# An antibody Fv against ferrous iron transport protein A

The starting design is an antibody Fv that lays its CDR-H3 loop along a strand of ferrous iron transport protein A from Parasutterella, pairing backbone with backbone. All structures and outcomes here are computed predictions, untested by experiment.

Target: MAFQALRLTDLSADQKAIVAKVSSSDKNVIRQFRELGLQRGVSVIVLANNPGAPLLVAVGDGRIAVNRDIADLVKVVLSDK

Starting design: VH: QVQLVQSGAEVKKPGSSVKVSCKASGGTFIYAFISWVRQAPGQGLEWMGWIIIAYGLKNYAQKFQGRVIITADESSNTAYMELNSLKSEDTAVYYCAKEQVIESSSGDYYVYDGLDIWGQGTMVTVSS VL: DIVLTQTPLSLPVSLGDQASISCRSSQSSPPSHVFTHLHWYLQKPGQSPKLLIYKISNRLSGVPDRFSGSGSGTDFTLKISRVEAEDLGVYFCSQMDVLGPATFGAGTKLELK

Structure prediction before any mutation:
């Protein structure tokens, strides 16, 4: 039974996940993701994953649109809940 | 500066429908949430639903589910709200409003926070 | 659905007074919510609502610094340090749940004594 981390950009619309980590050692990037709430243990829902557009994501009770290059840095684990 | 300009006032009979338009000028906002909010005379604000044009997503308040249809035309930068089966209690000013889109300093993400631009309102009167 | 309870519903003041308006959210959120999207609007007579403060405490550009917002959890406050005539009108708090409906408080009418 294997537990697999996915990139946030790998999720389809309406998929729910838990943030596992942010793949960056840049302190400024880490701080920005923390301010967004994209930190380990936080629930996220992909609202839309349309080609050519930023990823539309629900984080907590907020909505953000994240450029795909940055969203690729967020690793997640799908949530049954 | 972006402006939202709504269609003119309407007088309607019970059981009919109304369709209010909301045209953005001074910029495009296809990546923003456009909400519809109404206000009955002397009353507070009541959210009806939102649309985000670029993603083709909508959400309606439960109270209006089945009576409200929110649409948009990307080419004309215009959103629409249609309310069917009108009743006298639907007499109100109907507003469209755009949610603020805050770009990060790096340009890597955008946060949606609050309705920063409002249309002038459209009075809809439902009377027999 | 989120319910926002504003108090008071009417707030009579004299010009120059400090005013304080409360908004309580029915949404039970963890204490560390970084992204509570609670906003404050002012509607002056005959006008559309205008956003004053977004995300609890952030003033929109052009809003005077006599306006301040604060709060956490379920309890939020808008303060006006010295009320001016242009501040009169109805104040609404608002919270939008990305997965559910937006809601507005019933409003607080700031008016002269």
């Amino acid at each position: 039974m294997a537990f697999q981390a996915l990139r946030l950009t790998d999720l389809s619309a309406d998929q729910k996940a838990i943030v596992a980590k942010v793949s960056s050692s840049d302190k400024n990037v880490i701080r920005q993701f923390r301010e967004l709430g994209l930190q380990r243990g936080v629930s996220v829902i992909v609202l839309a994953n349309n080609p050519g557009a930023p990823l539309l994501v629900a984080v907590g009770d907020g909505r953000i649109a994240v450029n795909r290059d940055i969203a690729d840095l967020v690793k997640v684990v799908l949530s049954d809940k | 500066q972006v402006q939202l300009v709504q269609s003119g006032a309407e007088v309607k009979k019970p059981g009919s429908s109304v369709k209010v338009s909301c045209k953005a000028s001074g910029g495009t906002f296809i990546y923003a949430f456009i909400s519809w909010v109404r206000q009955a005379p002397g009353q507070g604000l009541e959210w009806m639903g939102w649309i985000i044009i670029a993603y083709g997503l909508k959400n309606y308040a439960q109270k209006f589910q089945g009576r409200v249809i929110i649409t948009a035309d990307e080419s004309s930068n215009t959103a629409y709200m249609e309310l069917n089966s009108l009743k006298s209690e639907d007499t109100a000013v109907y507003y469209c409003a755009k949610e603020q889109v805050i770009e990060s300093s790096s340009g890597d993400y955008y946060v949606y926070d609050g309705l920063d631009i409002w249309g002038q309102g459209t009075m809809v009167t439902v009377s027999s | 659905d989120i319910v926002l309870t504003q108090t008071p519903l009417s707030l009579p003041v004299s010009l120059g007074d400090q005013a304080s308006i409360s908004c309580r959210s029915s949404q039970s959120s963890p204490p560390s919510h970084v992204f509570t999207h609670l906003h404050w609007y002012l509607q002056k007579p005959g006008q559309s609502p205008k956003l004053l403060i977004y995300k609890i405490s952030n003033r929109l550009s052009g809003v005077p610094d006599r306006f301040s917002g604060s709060g956490s959890g379920t309890d939020f406050t808008l303060k006006i340090s010295r009320v001016e005539a242009e501040d009169l009108g109805v104040y609404f708090c608002s919270q939008m749940d990305v997965l559910g409906p937006a809601t507005f408080g019933a409003g607080t009418k700031l008016e002269l004594k």

Binder residues are marked HC (heavy chain) or LC (light chain) and numbered sequentially along each chain; unmarked residues belong to the target. HC Tyr110 and HC Tyr112 pair with Ala65 and Arg63, and HC Glu99 forms a salt bridge with Arg63. The tip of CDR-H3 reaches a helix bearing Gln32 and Leu36. HC Tyr55 covers Ala48, Asn50 and Leu56, while the light chain rests near Asp61.

## CDR-H3 along the strand

According to the prediction, the HC Ser106Gly/Asp108Asn variant binds better than the starting design. HC Gly106 gives up the serine's hydrogen bond to Gln32 for a backbone bond to Asn67. HC Asp108 had a backbone bond to Asn67 and touched Ile70; the asparagine bonds to Gln32 and Asn67 and lies against Leu36 and Val66. An amide can both donate and accept hydrogen bonds, and is easier to bury than a charge. The pose also shifts, bringing HC Tyr31 onto Pro54 and Ala65, so neither edit can take sole credit. Both are carried forward in the running best.

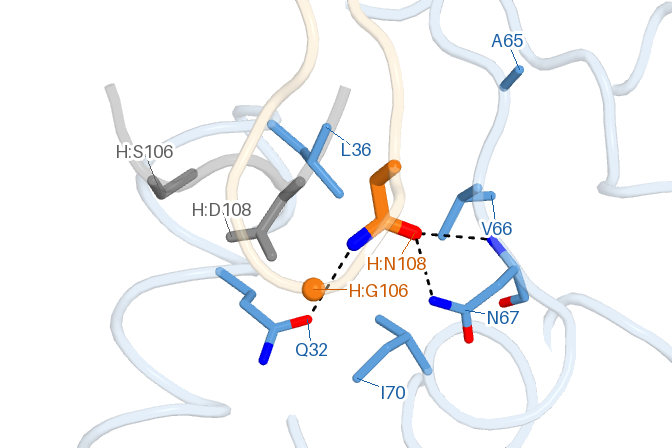
HC Ser106Gly/Asp108Asn near Gln32, Leu36 and Asn67, with the old binder laid onto the new pose, old side chains gray, new ones orange and target residues blue. The close-ups each come from a single predicted structure, whose polar contacts are dashed; the discussion ignores those that don't recur across predictions.

For HC Tyr110Asp/LC Phe35Tyr, predicted binding is lower. HC Tyr110 lay against Ile64, whereas the aspartate only grazes its neighbours, and a bond from HC Ser104 to Glu35 disappears. LC residue 35 moves from Gly60 to Asp61. A carboxylate near Glu35 and the nonpolar Leu36 and Ile64 is a plausible cause, though not an isolated one. The pair is dropped.

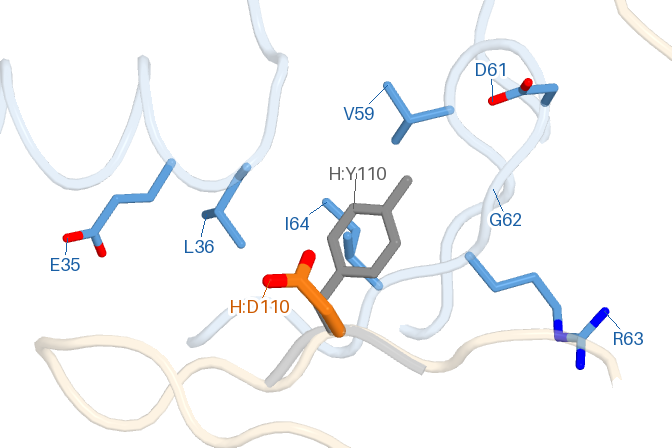
HC Tyr110Asp among Glu35, Leu36, Arg63 and Ile64.

The sequence containing HC Val111Ile is predicted to bind more tightly and becomes the running best. Both residues pair with the backbone of Arg63 and rest against it. Isoleucine keeps the β-branching that suits a strand and may fill the space better, but the contacts show no clear difference.

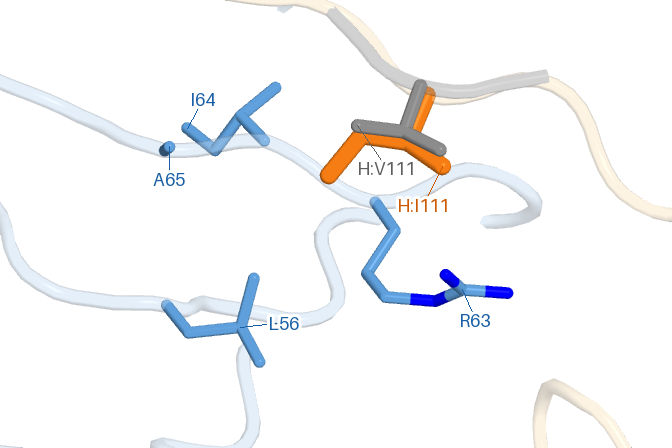
HC Val111Ile beside Leu56, Arg63 and Ile64.

## The surface around Leu47

The HC Ile52Val/LC Leu99Tyr variant is predicted to bind much like the running best. HC residue 52 only brushes Leu56 in either form. LC Tyr99 keeps the leucine's contact with Leu47 and adds a hydrogen bond to Asp14, which may gain little if it merely replaces bonds to water. Neither edit is kept.

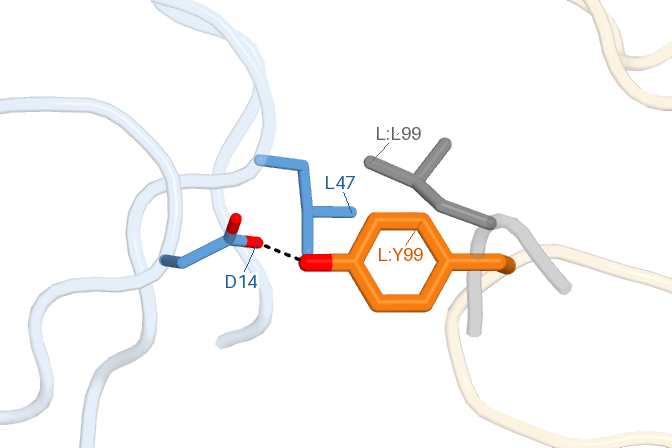
LC Leu99Tyr with Asp14 and Leu47.

For LC Val98Gln/Leu99Tyr, computed binding is about steady. The tyrosine again reaches Asp14, while LC Gln98 loosens the valine's hold on Leu47. Either these changes offset each other or this patch is tolerant. The running best stands.

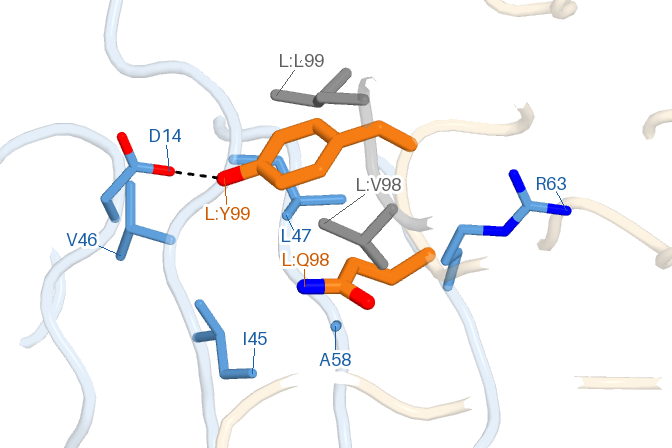
LC Val98Gln/Leu99Tyr near Asp14, Ile45 and Leu47.

## The flanking loops of both chains

The sequence containing HC Ser104Val/Tyr110Leu and LC Ser29Leu/His33Gly is expected to bind more tightly, and all four edits are carried forward. HC Val104 trades a hydrogen bond to Glu35 for nonpolar contact with it. HC Leu110 meets Leu36, where the tyrosine met Ile64. LC residue 29 makes no lasting contact in either form, and LC Gly33 just skims Ile45. Better nonpolar fit against the helix is a reasonable inference, although the edits are not separated.

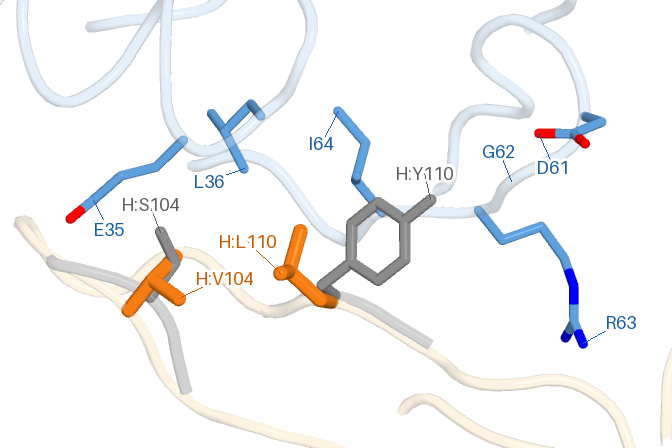
HC Ser104Val/Tyr110Leu near Glu35, Leu36 and Ile64.

According to the prediction, the variant with HC Tyr55His/Ser105His/Tyr109Gln and LC Phe35Leu binds far worse than the running best. HC His55 keeps contact with Ala48 and Asn50 but loses the tyrosine's reach to Leu56 and the Pro54 backbone. HC His105 retains the serine's bonds to Glu35 and adds Arg31, HC Gln109 still pairs with Ala65, and LC Leu35 slackens against Asp61. Elsewhere, HC Asp113 loses its salt bridge to Arg63, and bonds from HC Asn108 to Asn67 and LC Lys55 to Asp61 break. The smaller ring at HC 55 is one suspect among several, and the set is discarded.

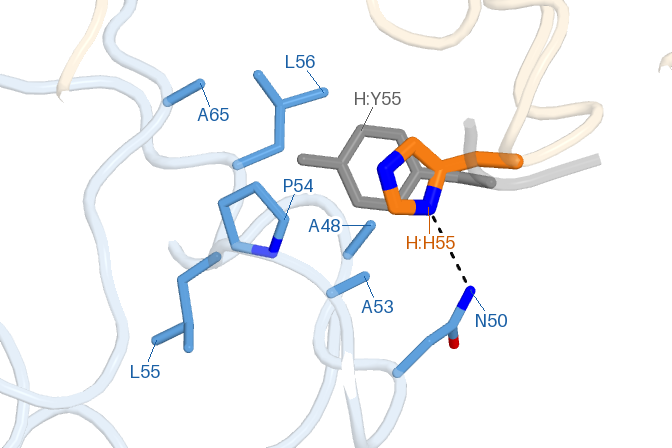
HC Tyr55His among Ala48, Asn50, Pro54 and Leu56.

For HC Gly56Asp/LC Phe35Pro, modelled binding holds about level, and neither edit is adopted. HC residue 56 stays clear of the target, and the proline touches Asp61 as the phenylalanine did. That contact seems not to need an aromatic ring.

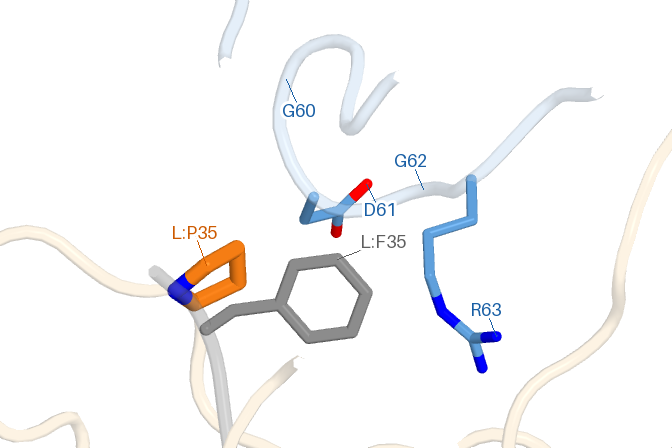
LC Phe35Pro beside Gly60, Asp61 and Gly62.

The sequence containing LC Leu99Ile is predicted to bind with essentially unchanged tightness. Both isomers lean on Leu47, suggesting that branching matters little here. The leucine stays.

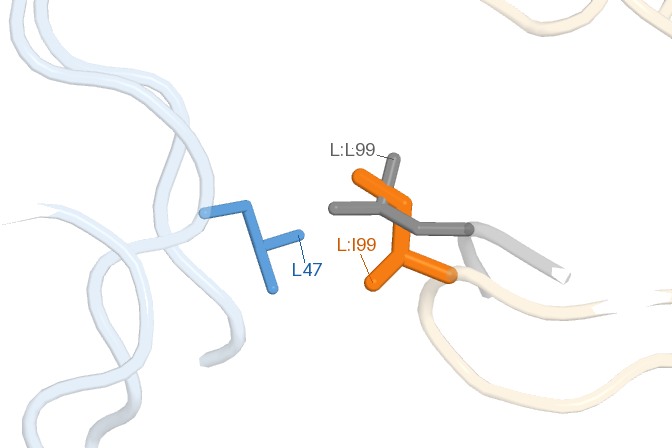
LC Leu99Ile against Leu47.

The HC Tyr31Val/LC Lys55Glu variant is predicted to bind far worse than the running best and is set aside. HC Val31 still touches Ala65 but no longer covers Pro54. LC Lys55 formed a salt bridge with Asp61 and bonded to its backbone; the glutamate leaves the target altogether. The bridge from HC Asp113 to Arg63 also goes. Reversing a charge opposite an aspartate is a likely cause, but the lost ring may share the blame.

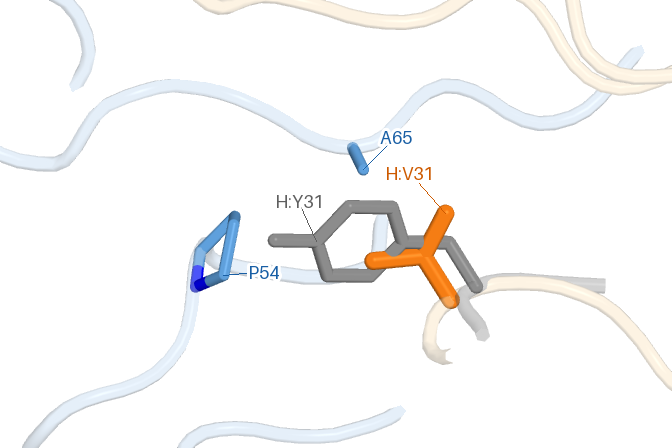
HC Tyr31Val with Pro54 and Ala65.

For HC Phe33Leu, predicted binding is roughly steady, and the edit is not kept. The leucine loses the ring's contact with Arg63. That contact appears dispensable, perhaps because CDR-H3 already holds the arginine.

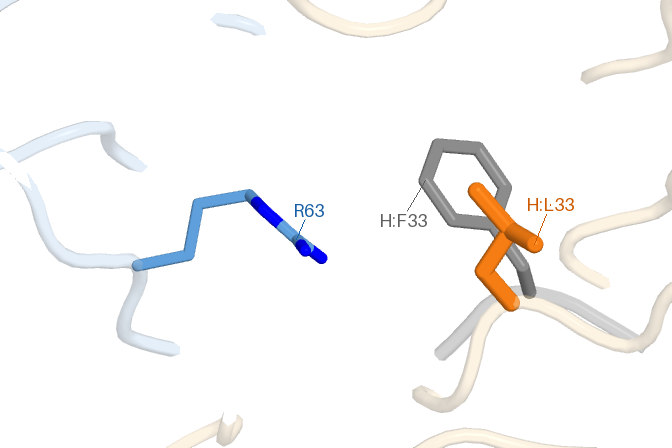
HC Phe33Leu near Arg63.

The sequence containing LC Phe35Leu alone is expected to bind about as tightly as the running best, which stands. The side chain switches from Asp61 to Ile45, while LC His37 takes up contact with Asp61. This suggests that the large predicted loss in the earlier design containing this edit came mainly from its HC edits.

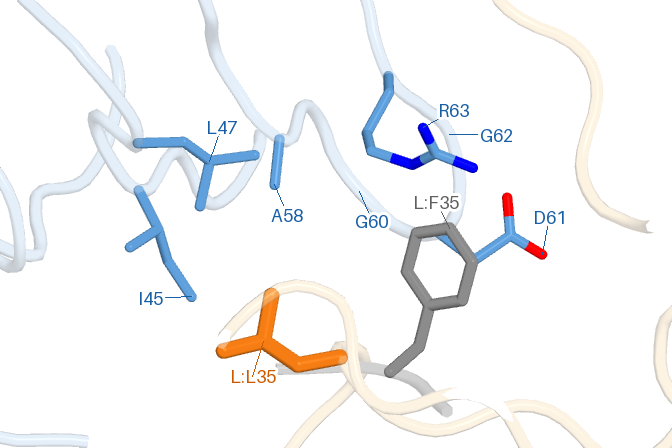
LC Phe35Leu near Ile45, Leu47 and Asp61.

## The CDR-H3 tip and the helix

According to the prediction, the HC Val104His variant binds worse than the running best. Where valine simply rested on Glu35, histidine hydrogen-bonds to it and also touches Leu36. However, HC Ser105 loses its backbone and side-chain bonds to Glu35. The new bond apparently displaces more useful ones, and the edit is dropped.

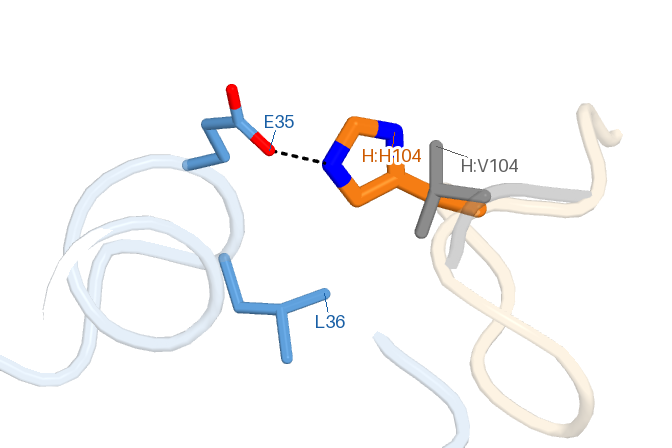
HC Val104His at Glu35 and Leu36.

For HC Val104Ile/Asn108Thr, computed binding is lower, so neither edit is kept. HC Ile104 moves from Glu35 to Leu36. HC Thr108 keeps Leu36, Val66 and the bond to the Asn67 backbone, but lacks the amide's bonds to the Gln32 and Asn67 side chains. HC Ser105 again leaves Glu35, turning to Gln32. Either edit could be disturbing this network.

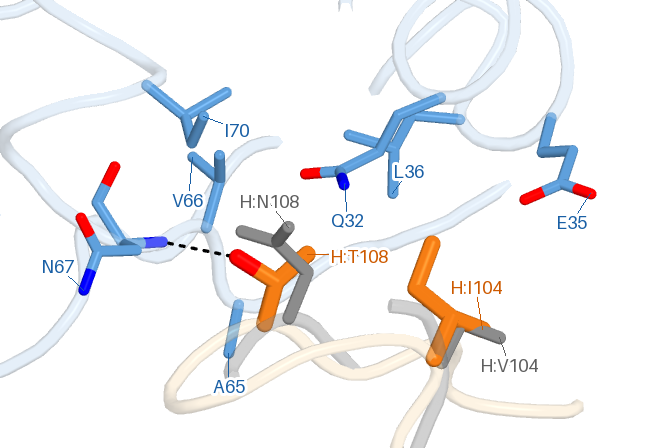
HC Val104Ile/Asn108Thr near Gln32, Glu35, Leu36 and Asn67.

The sequence containing HC Asn108Leu is predicted to bind far more loosely and is discarded. Leucine settles among the target's Phe33, Leu36, Val66 and Ile70, but cannot make the asparagine's side-chain hydrogen bonds. HC Ser105 also releases Glu35, and HC Gly106 releases Asn67. This lone edit suggests that the amide organizes the loop tip in a way that extra nonpolar contact cannot replace.

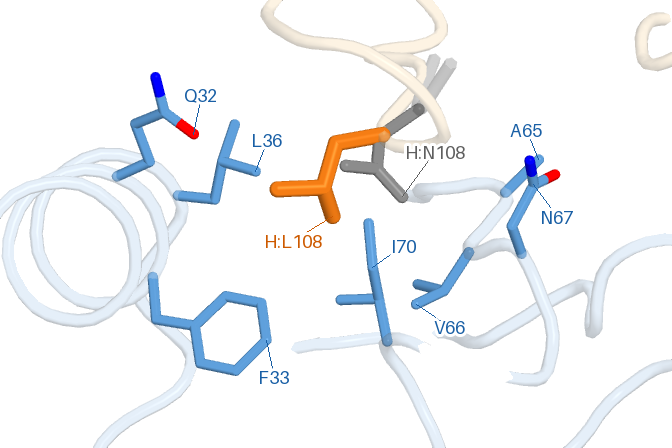
HC Asn108Leu among the target's Gln32, Phe33, Leu36, Val66, Asn67 and Ile70.

The HC Ser105Thr variant is predicted to bind much like the running best. Threonine retains the hydroxyl and the bonds to Glu35, while its new contact with Gln32 seems to add little. The serine stays.

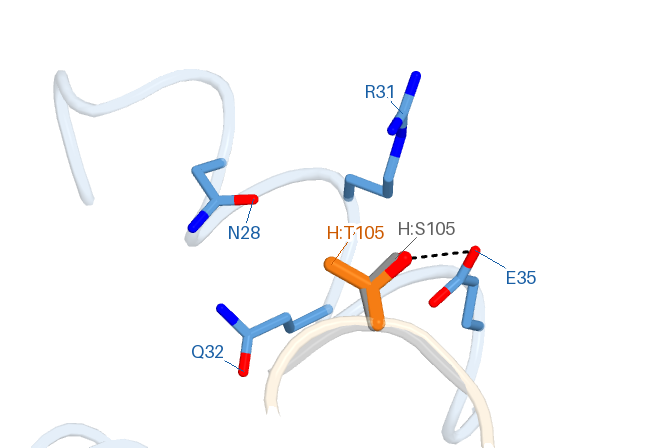
HC Ser105Thr beside Gln32 and Glu35.

For HC Val104Arg, modelled binding is about steady, and the edit is not adopted. Arginine lies against Glu35 as valine did, without forming a salt bridge. HC Ser105 keeps its bonds, suggesting that preserving them matters more than side-chain size at HC 104.

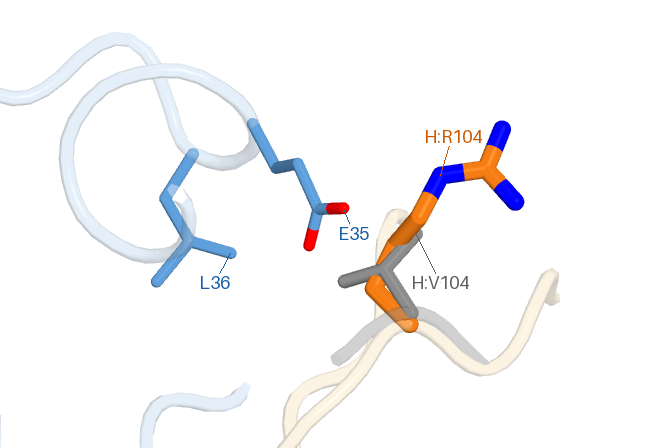
HC Val104Arg near Glu35 and Leu36.

## The whole interface

The best design overall carries HC Ser104Val/Ser106Gly/Asp108Asn/Tyr110Leu/Val111Ile and LC Ser29Leu/His33Gly. It is predicted to bind far better than the starting design, with a confidently modelled interface.

Final design: VH: QVQLVQSGAEVKKPGSSVKVSCKASGGTFIYAFISWVRQAPGQGLEWMGWIIIAYGLKNYAQKFQGRVIITADESSNTAYMELNSLKSEDTAVYYCAKEQVIEVSGGNYLIYDGLDIWGQGTMVTVSS VL: DIVLTQTPLSLPVSLGDQASISCRSSQSLPPSGVFTHLHWYLQKPGQSPKLLIYKISNRLSGVPDRFSGSGSGTDFTLKISRVEAEDLGVYFCSQMDVLGPATFGAGTKLELK

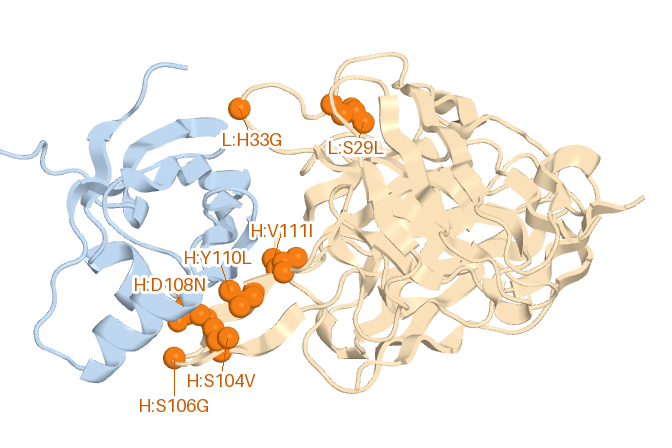
The final complex, with the target pale blue, the binder pale orange and side chains that differ from the start as orange spheres.

The predictions favor a CDR-H3 that pairs with the target strand at Arg63 and Ala65 through HC 111 and HC 109, with isoleucine preferred to valine at HC 111. At the tip, they favor asparagine at HC 108 to bridge Gln32 and Asn67, and serine or threonine at HC 105 to hold Glu35. Glycine at HC 106, valine at HC 104 and leucine at HC 110 suit this arrangement, though each arrived with other edits.

Around that core, the favored designs keep HC Glu99 and HC Asp113 opposite Arg63, LC Lys55 opposite Asp61, and tyrosines at HC 31 and HC 55 near Pro54; this evidence is also indirect. HC 33, LC 35 and LC 99 tolerate the substitutions tried. The predictions argue against leucine at HC 108, against edits that pull HC 105 off Glu35 and, less certainly, against acidic side chains at HC 110 or LC 55.